Supplementary Note: Single and paired changes in a nanobody directed at a DUF306 domain-containing protein from Streptococcus sp.

The surface covered by the starting nanobody is mostly hydrophobic. It is formed by target residues V20, L49, G57, T59 and M74 on strands and by L22, M51 and A56 in loops. The target is a DUF306 domain-containing protein from Streptococcus sp., possibly one domain of it. Both the structures and the effects on binding described here were computed, and none has been tested by experiment.

Target sequence: MASISVSQAIQPKFEQMAHVMLTTTFDEAYVYADGKRTDKIDGYRADFLVMTGDLAGLTFTAKFEKLPANVQQMQQYRMKFDAERTKVYVRQGQIGMSVWATELEPLAQSQK

Starting nanobody sequence: EVQLVESGGGLVQAGGSLRLSCVASGIILENHLLAWYRQPPGNERDWVATIVGDLTVYADSVKGRFTVSRDNAKNTLYLQMNSLEPEDTATYYCWDHNNKIWGQGTLVTVSS

This is the structural model for those sequences.
Amino acid sequence: MASISVSQAIQPKFEQMAHVMLTTTFDEAYVYADGKRTDKIDGYRADFLVMTGDLAGLTFTAKFEKLPANVQQMQQYRMKFDAERTKVYVRQGQIGMSVWATELEPLAQSQK
Amino acid sequence: EVQLVESGGGLVQAGGSLRLSCVASGIILENHLLAWYRQPPGNERDWVATIVGDLTVYADSVKGRFTVSRDNAKNTLYLQMNSLEPEDTATYYCWDHNNKIWGQGTLVTVSS
């Protein structure tokens, strides 16, 4: 018997949406042991804004296992994620996402 | 103390216009991701518009009618609402994503 998580249910439409990178760089995410930060990095995080689709206006943090190359603030991207590691939640009546991203592909952006 | 205070709500006839303001104190809004949300009576809070840098994005239901803007000298976020419809009736909230803070809301009522 199989069930579909909320992350699996939204994955096809989320991956078709345009996302803009809000931060200039990635923050390192460190592994914690016994309540203390270790020197081991388990990912790299940046903030994004959904630009298109039913989730437009959603801001979220995406975490990548390896540091993405050639990224730019305010650049638009398509993004794929790992549905098993990505969490969708409700906070104060608003949908939120903690995204574990697997791909980041630049999109052409408007010249202005 | 850090606050966002909305103002400019009130009663307006359908087809009319209204300008909302969100004034910040204790923080500087320049370069922040700022948004307007609205909560219709008896419903959940819905996203309306976001501004970050020169980028704006709008919910489909308000595109072409609403304009979000920012005046950095006055530390104020604005929402210009034109061609108002009864379905725009809601309490409107501003949101500063960088500080994770909501305003207290201003009520807009659009009558037929």
């Amino acid at each position: 018997m199989a069930s579909i998580s909320v992350s699996q249910a939204i994955q096809p439409k989320f991956e078709q949406m345009a996302h803009v990178m809000l931060t200039t760089t990635f923050d390192e995410a460190y592994v914690y042991a016994d309540g203390k930060r270790t020197d081991k990095i388990d990912g790299y995080r940046a903030d994004f804004l959904v630009m298109t689709g039913d989730l437009a206006g959603l801001t979220f943090t995406a975490k990548f296992e390896k540091l993405p190359a050639n990224v730019q603030q305010m650049q638009q991207y398509r993004m794929k994620f790992d549905a098993e590691r990505t969490k969708v939640y409700v906070r104060q009546g608003q949908i939120g996402m903690s995204v574990w991203a697997t791909e980041l592909e630049p999109l052409a952006q408007s010249q202005k | 103390e850090v606050q966002l205070v909305e103002s400019g709500g009130g009663l307006v006839q359908a087809g009319g216009s209204l300008r909302l303001s969100c004034v910040a104190s204790g923080i500087i809004l320049e370069n922040h991701l700022l948004a307007w949300y609205r909560q219709p009576p008896g419903n959940e809070r819905d996203w309306v518009a976001t501004i970050v840098g020169d980028l704006t994005v709008y919910a489909d239901s308000v595109k072409g009618r609403f304009t979000v803007s920012r005046d950095n000298a006055k530390n104020t976020l604005y929402l210009q609402m034109n061609s108002l419809e009864p379905e725009d009736t809601a309490t409107y909230y501003c949101w500063d994503h960088n500080n994770k803070i909501w305003g207290q809301g201003t009520l807009v009522t659009v009558s037929s």

In the starting model, CDR2 supplied most of the contacts. T50 lay against target L49, V52 against L22, V57 against M51, and L55 against V20, M51 and M74. L33 in CDR1 met L22 and T59, framework W47 covered A56 and G57, and H97 in CDR3 contacted and hydrogen-bonded to T59. Each variant below was built on the current lead, meaning the best design up to that point, and was compared with it.

1. The first variant carried L55->F/V57->N, two changes in CDR2. In the starting design, L55 touched target V20, M51 and M74, and V57 touched M51. The pair is expected to reduce affinity strongly, so the starting design remained the current lead. The model gave no reliable placement for either new residue. A likely contributor is the polar N57 facing a site where V57 had met the hydrophobic M51, but the two changes were not separated.

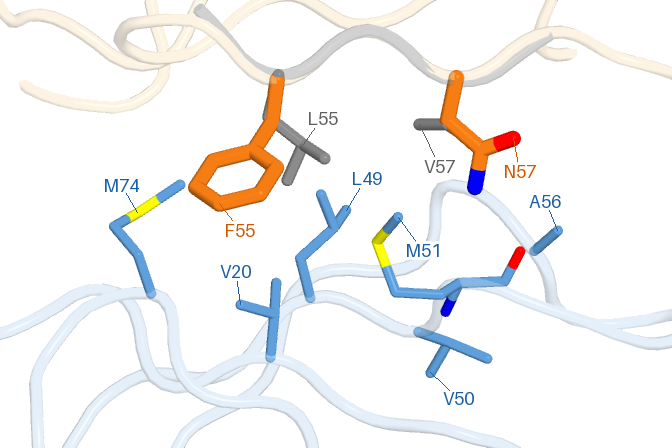
Close-up of L55->F/V57->N near target V20, L49, V50, M51, A56 and M74, with the old side chains in gray, the new ones in orange and the target's residues in blue. The close-ups each come from a single predicted structure, whose polar contacts are dashed; the text counts only contacts that most of the models share.

2. The next variant combined L33->N in CDR1 with V52->Y in CDR2. L33 had rested against target L22 and T59, and V52 against L22. Together the changes are expected to enhance affinity, and this variant became the current lead. N33 hydrogen-bonded to T59, while Y52 contacted L22, T23 and D47 and also hydrogen-bonded to D47. The pose shifted: binder Y37 now hydrogen-bonded to the backbone of G57 and to Q94, W47 reached L49, and L55 left V20. The added polar contacts probably helped, although this variant cannot show which change mattered more.

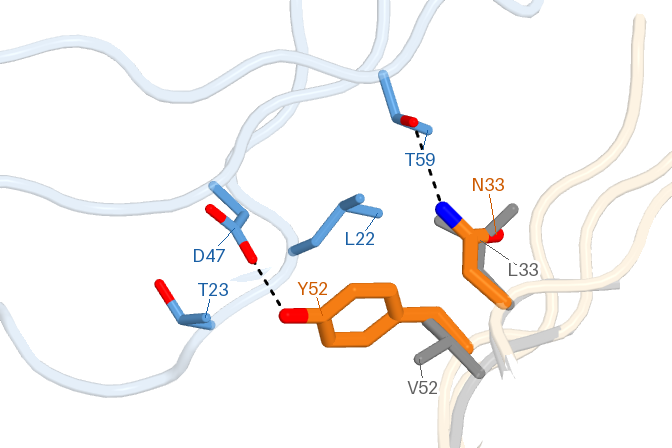
Close-up of L33->N/V52->Y near target L22, T23, D47 and T59.

3. L55->N returned to the CDR2 position that, in the current lead, touched target L22, Q73 and M74. This variant is expected to reduce affinity, and the lead was kept. N55 retained only M74. Elsewhere, Y52 gained contacts with Q73 and H97 a hydrogen bond to D47, but Y37 lost its hydrogen bond to Q94 and W95 its contact there. The likely reason is that a polar amide is a poor substitute for leucine against L22 and M74.

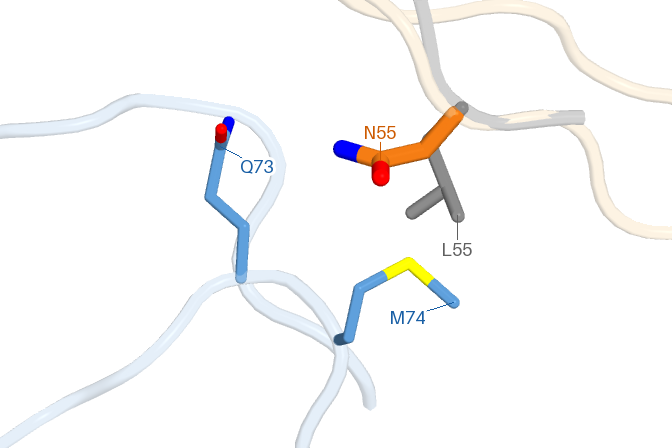
Close-up of L55->N near target Q73 and M74.

4. Y52->I replaced the CDR2 tyrosine that touched target L22, T23 and D47 and hydrogen-bonded to D47. A strong reduction in affinity is expected, and the current lead did not change. The binder settled into a different pose, in which I52 met L22 and M74. The contacts with T23 and D47 were gone, but the contacts alone do not account for so large a drop.

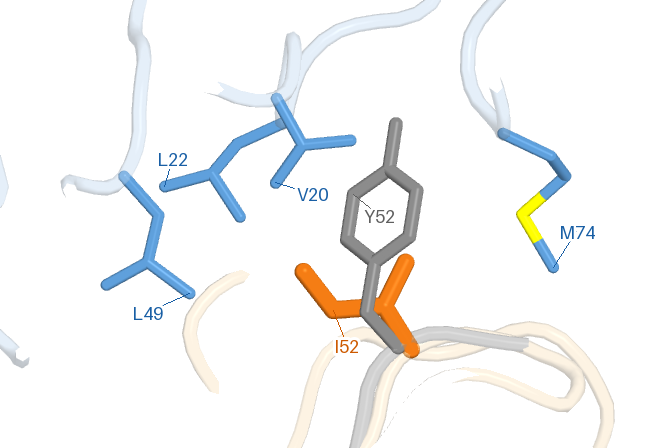
Close-up of Y52->I near target V20, L22, L49 and M74.

5. Y58->R altered a residue at the end of CDR2 that made only marginal contact with target M51. Even so, the variant is expected to reduce affinity strongly, and it was not carried forward. R58 found no lasting partner on the target. The pose moved, costing Y37 both of its hydrogen bonds and W47 its contact with L49, while Y52 gained a hydrogen bond to Q73 and a contact with M74. One plausible reading is that a charged side chain with no partner disturbed the neighboring interface.

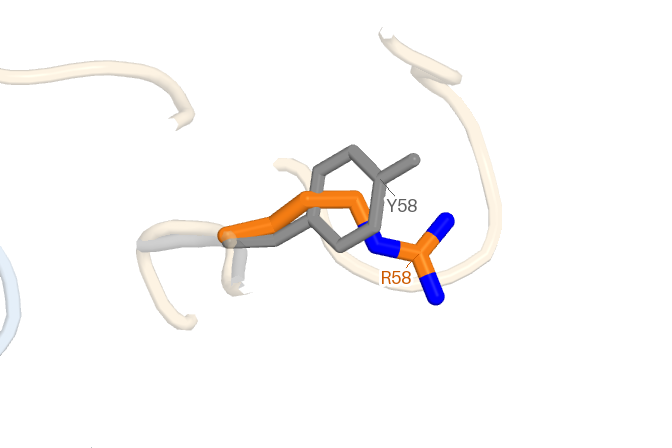
Close-up of Y58->R in the binder, with no target residue close enough to be drawn.

6. L55->I exchanged one hydrophobic side chain for another at the position touching target L22, Q73 and M74. Affinity is expected to stay about the same, so the current lead stood. I55 kept Q73 and M74 but lost L22. The similar size and greasy character of the two residues probably explain the small effect.

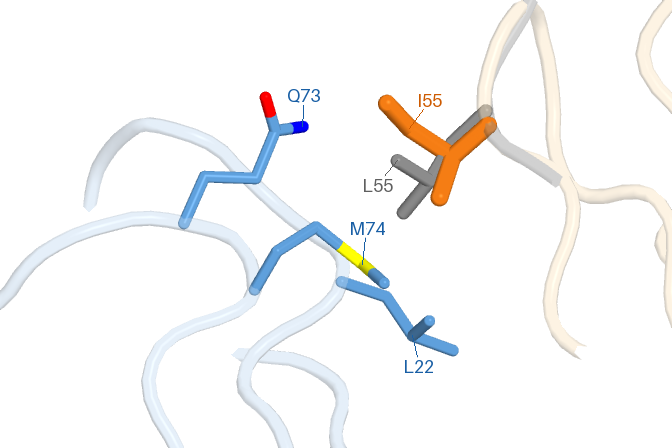
Close-up of L55->I near target L22, Q73 and M74.

7. V57->G removed the side chain that, in the current lead, lay against target M51 and M74. The variant is expected to reduce affinity strongly, and V57 was retained. No reliable pose emerged for G57. Glycine has no side chain with which to cover the two methionines, which is the probable cause.

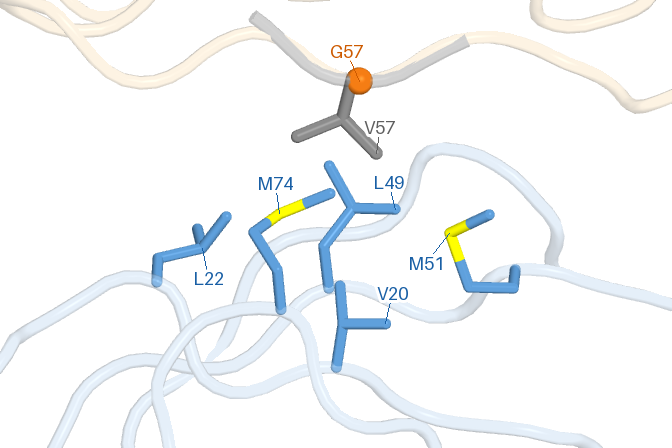
Close-up of V57->G near target V20, L22, L49, M51 and M74.

8. W95->R/H97->N changed two CDR3 residues: W95, which lay against target Q94, and H97, which hydrogen-bonded to T59. The pair is expected to leave affinity essentially unchanged, and the lead was not replaced. R95 hydrogen-bonded to Q94, whereas N97 made no lasting contact and Y37 lost its hydrogen bond to Q94. The gain and the losses may have offset each other, but the pair does not reveal what either change does alone.

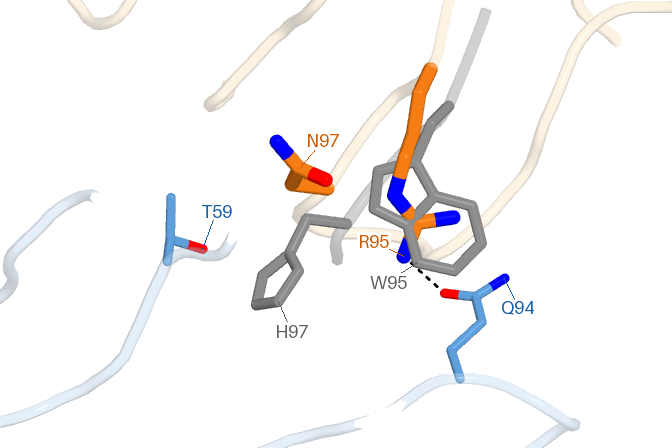
Close-up of W95->R/H97->N near target T59 and Q94.

9. Y52->V restored the starting design's residue at position 52 while keeping N33. It again replaced the tyrosine that touched target L22, T23 and D47 and hydrogen-bonded to D47. No clear effect on affinity is expected, and Y52 stayed in the lead. V52 touched only L22, in a different pose. This suggests that the D47 hydrogen bond is not indispensable, and that the earlier gain from the L33/V52 pair did not rest on Y52 alone. Why valine was tolerated when isoleucine was not is unclear from the contacts.

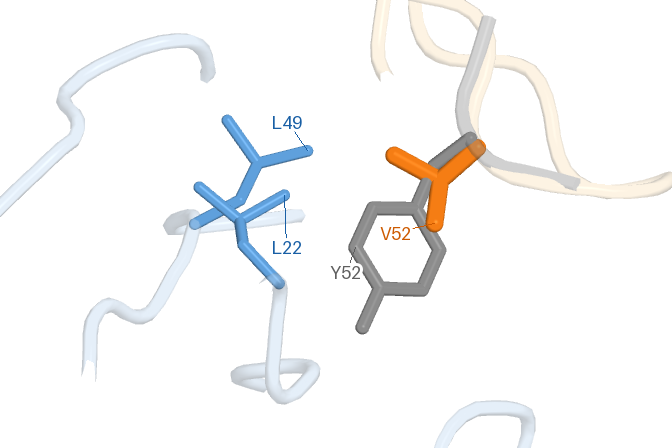
Close-up of Y52->V near target L22 and L49.

10. T50->W placed a large aromatic residue where a small CDR2 threonine had touched target L49. This variant is expected to reduce affinity strongly, and T50 was kept. W50 contacted both L49 and T59, but the whole pose was different. The bulk of tryptophan was probably too great for this position, so the extra contact came at the expense of the original arrangement.

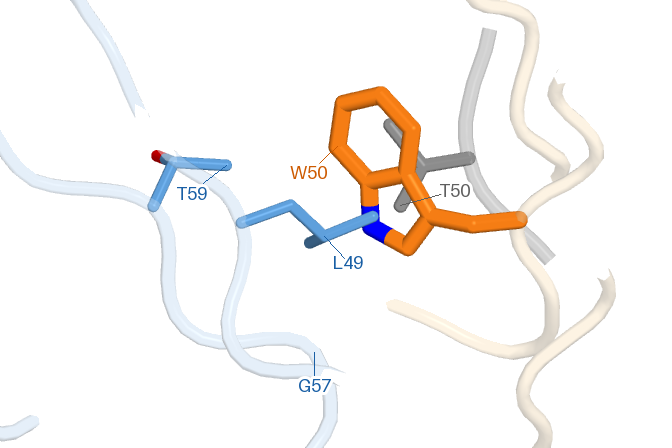
Close-up of T50->W near target L49, G57 and T59.

11. Y52->H tested a smaller, more polar ring in place of the tyrosine that met target L22, T23 and D47. It is expected to reduce affinity, and the current lead was unchanged. H52 still touched L22 and T23, but the contact and hydrogen bond with D47 disappeared. That loss may contribute, yet it cannot be the whole explanation, since V52 lost the same partner at no clear predicted cost.

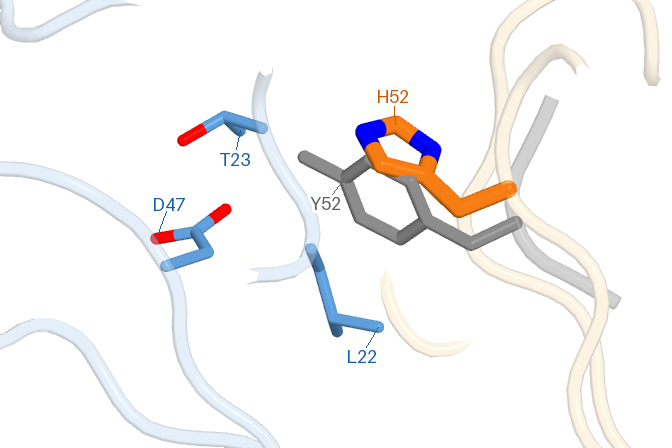
Close-up of Y52->H near target L22, T23 and D47.

12. T56->D introduced a negative charge at a CDR2 position that only grazed target M74. The variant is expected to reduce affinity strongly, and it was set aside. The model offered no reliable pose for D56. A charge beside a largely hydrophobic patch is a likely source of the trouble.

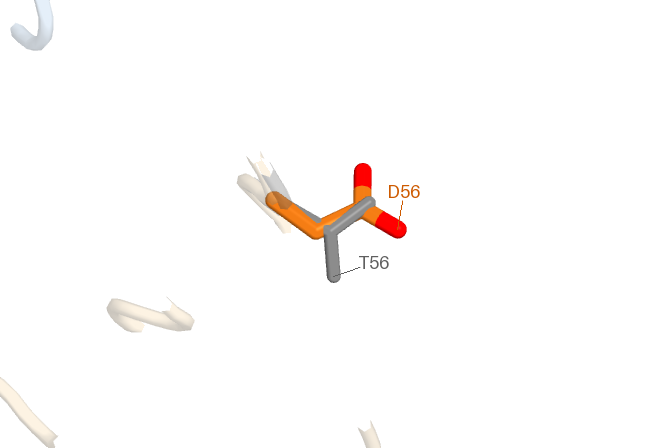
Close-up of T56->D in the binder, with no target residue close enough to be drawn.

13. H97->Q changed the CDR3 residue that hydrogen-bonded to target T59. It is expected to enhance affinity, and the variant became the current lead, now carrying N33, Y52 and Q97. Q97 made only slight contact with T59, and the hydrogen bond was lost. The listed contacts therefore do not explain the predicted gain.

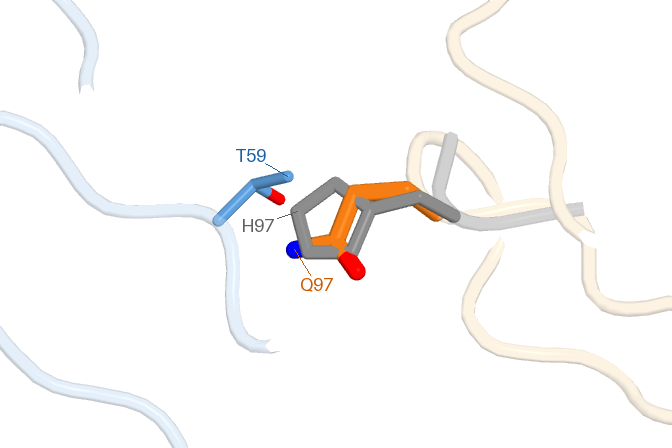
Close-up of H97->Q near target T59.

14. T50->S/L55->Y paired two CDR2 changes. T50 had touched target L49, and L55 had touched L22, Q73 and M74. The pair is expected to reduce affinity strongly, leaving the lead in place. S50 made only faint contact with L49 and G57. Y55 touched and hydrogen-bonded to Q73 but lost L22 and M74, and V57 also lost M74. Reduced hydrophobic cover is the probable reason, though the shares of the two changes are unknown.

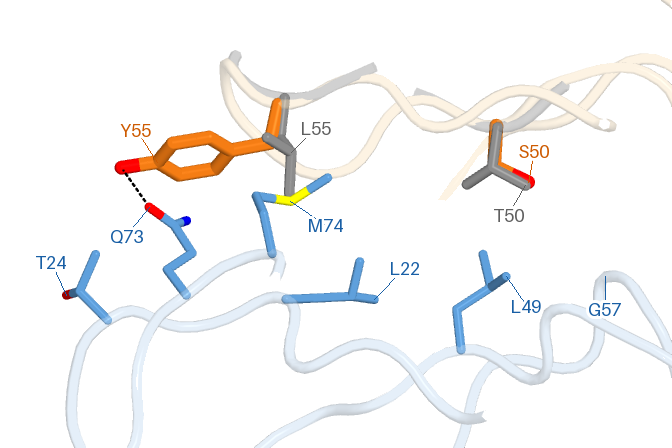
Close-up of T50->S/L55->Y near target L22, T24, L49, G57, Q73 and M74.

15. Q97->E gave a negative charge to the CDR3 side chain that lightly touched target T59. Affinity is expected to remain about the same, so Q97 was retained. E97 made the same light contact. With so little contact before or after, the added charge probably had little to act on.

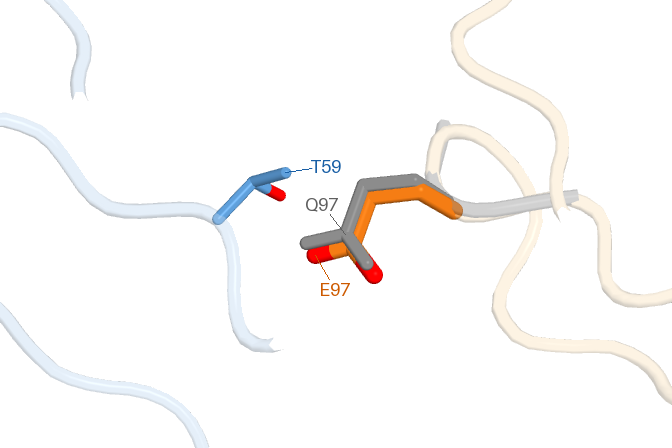
Close-up of Q97->E near target T59.

16. K100->S shortened a CDR3 side chain that had only slight contact with target Q92. The variant is expected to have no clear effect on affinity, and K100 was kept. S100 lightly touched R91 and Q92, and Q97 gained contact with T59. The original lysine contributed little contact, which probably explains why its loss mattered so little.

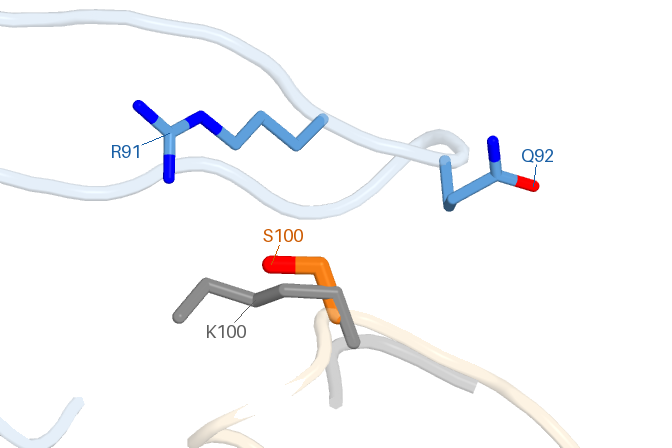
Close-up of K100->S near target R91 and Q92.

The overall best design was therefore the starting nanobody with L33->N, V52->Y and H97->Q. Its affinity is expected to be greatly enhanced relative to the start, and its modeled interface was well defined.

Final nanobody sequence: EVQLVESGGGLVQAGGSLRLSCVASGIILENHNLAWYRQPPGNERDWVATIYGDLTVYADSVKGRFTVSRDNAKNTLYLQMNSLEPEDTATYYCWDQNNKIWGQGTLVTVSS

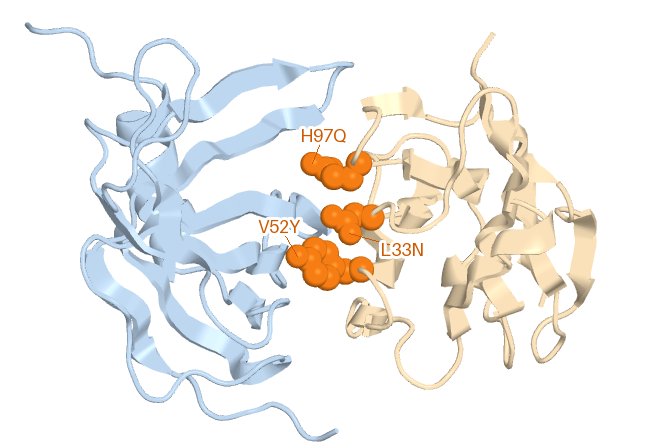
The whole final complex, with the target in pale blue, the binder in pale orange and the side chains that differ from the start shown as orange spheres.

What the predictions favor is a hydrophobic CDR2 framed by selected polar contacts. Position 55 needs a leucine or isoleucine over target Q73 and M74; asparagine was predicted to be worse, and phenylalanine and tyrosine fared poorly only in pairs. Position 57 favors valine against M51 and M74, with glycine clearly disfavored and asparagine tested only alongside another change. Position 50 favors threonine beside L49: tryptophan was disfavored, while serine was never tested alone.

At position 52, tyrosine can reach L22, T23 and D47, and valine was predicted to do about as well, but histidine and isoleucine were not. N33 belonged to a favorable pair, so its own contribution remains likely rather than shown. Framework Y37 and W47 also support the final interface, through G57 and Q94 and through L49, M51, A56 and G57 respectively, although neither was varied.

CDR3 appears more permissive. Glutamine or glutamate suits position 97, serine is tolerated at 100, and arginine at 95 was acceptable in a pair. The main things to avoid are charges at positions 56 and 58, where aspartate and arginine were each strongly disfavored despite the slight contacts of the original residues, and the loss of hydrophobic cover at 55 and 57.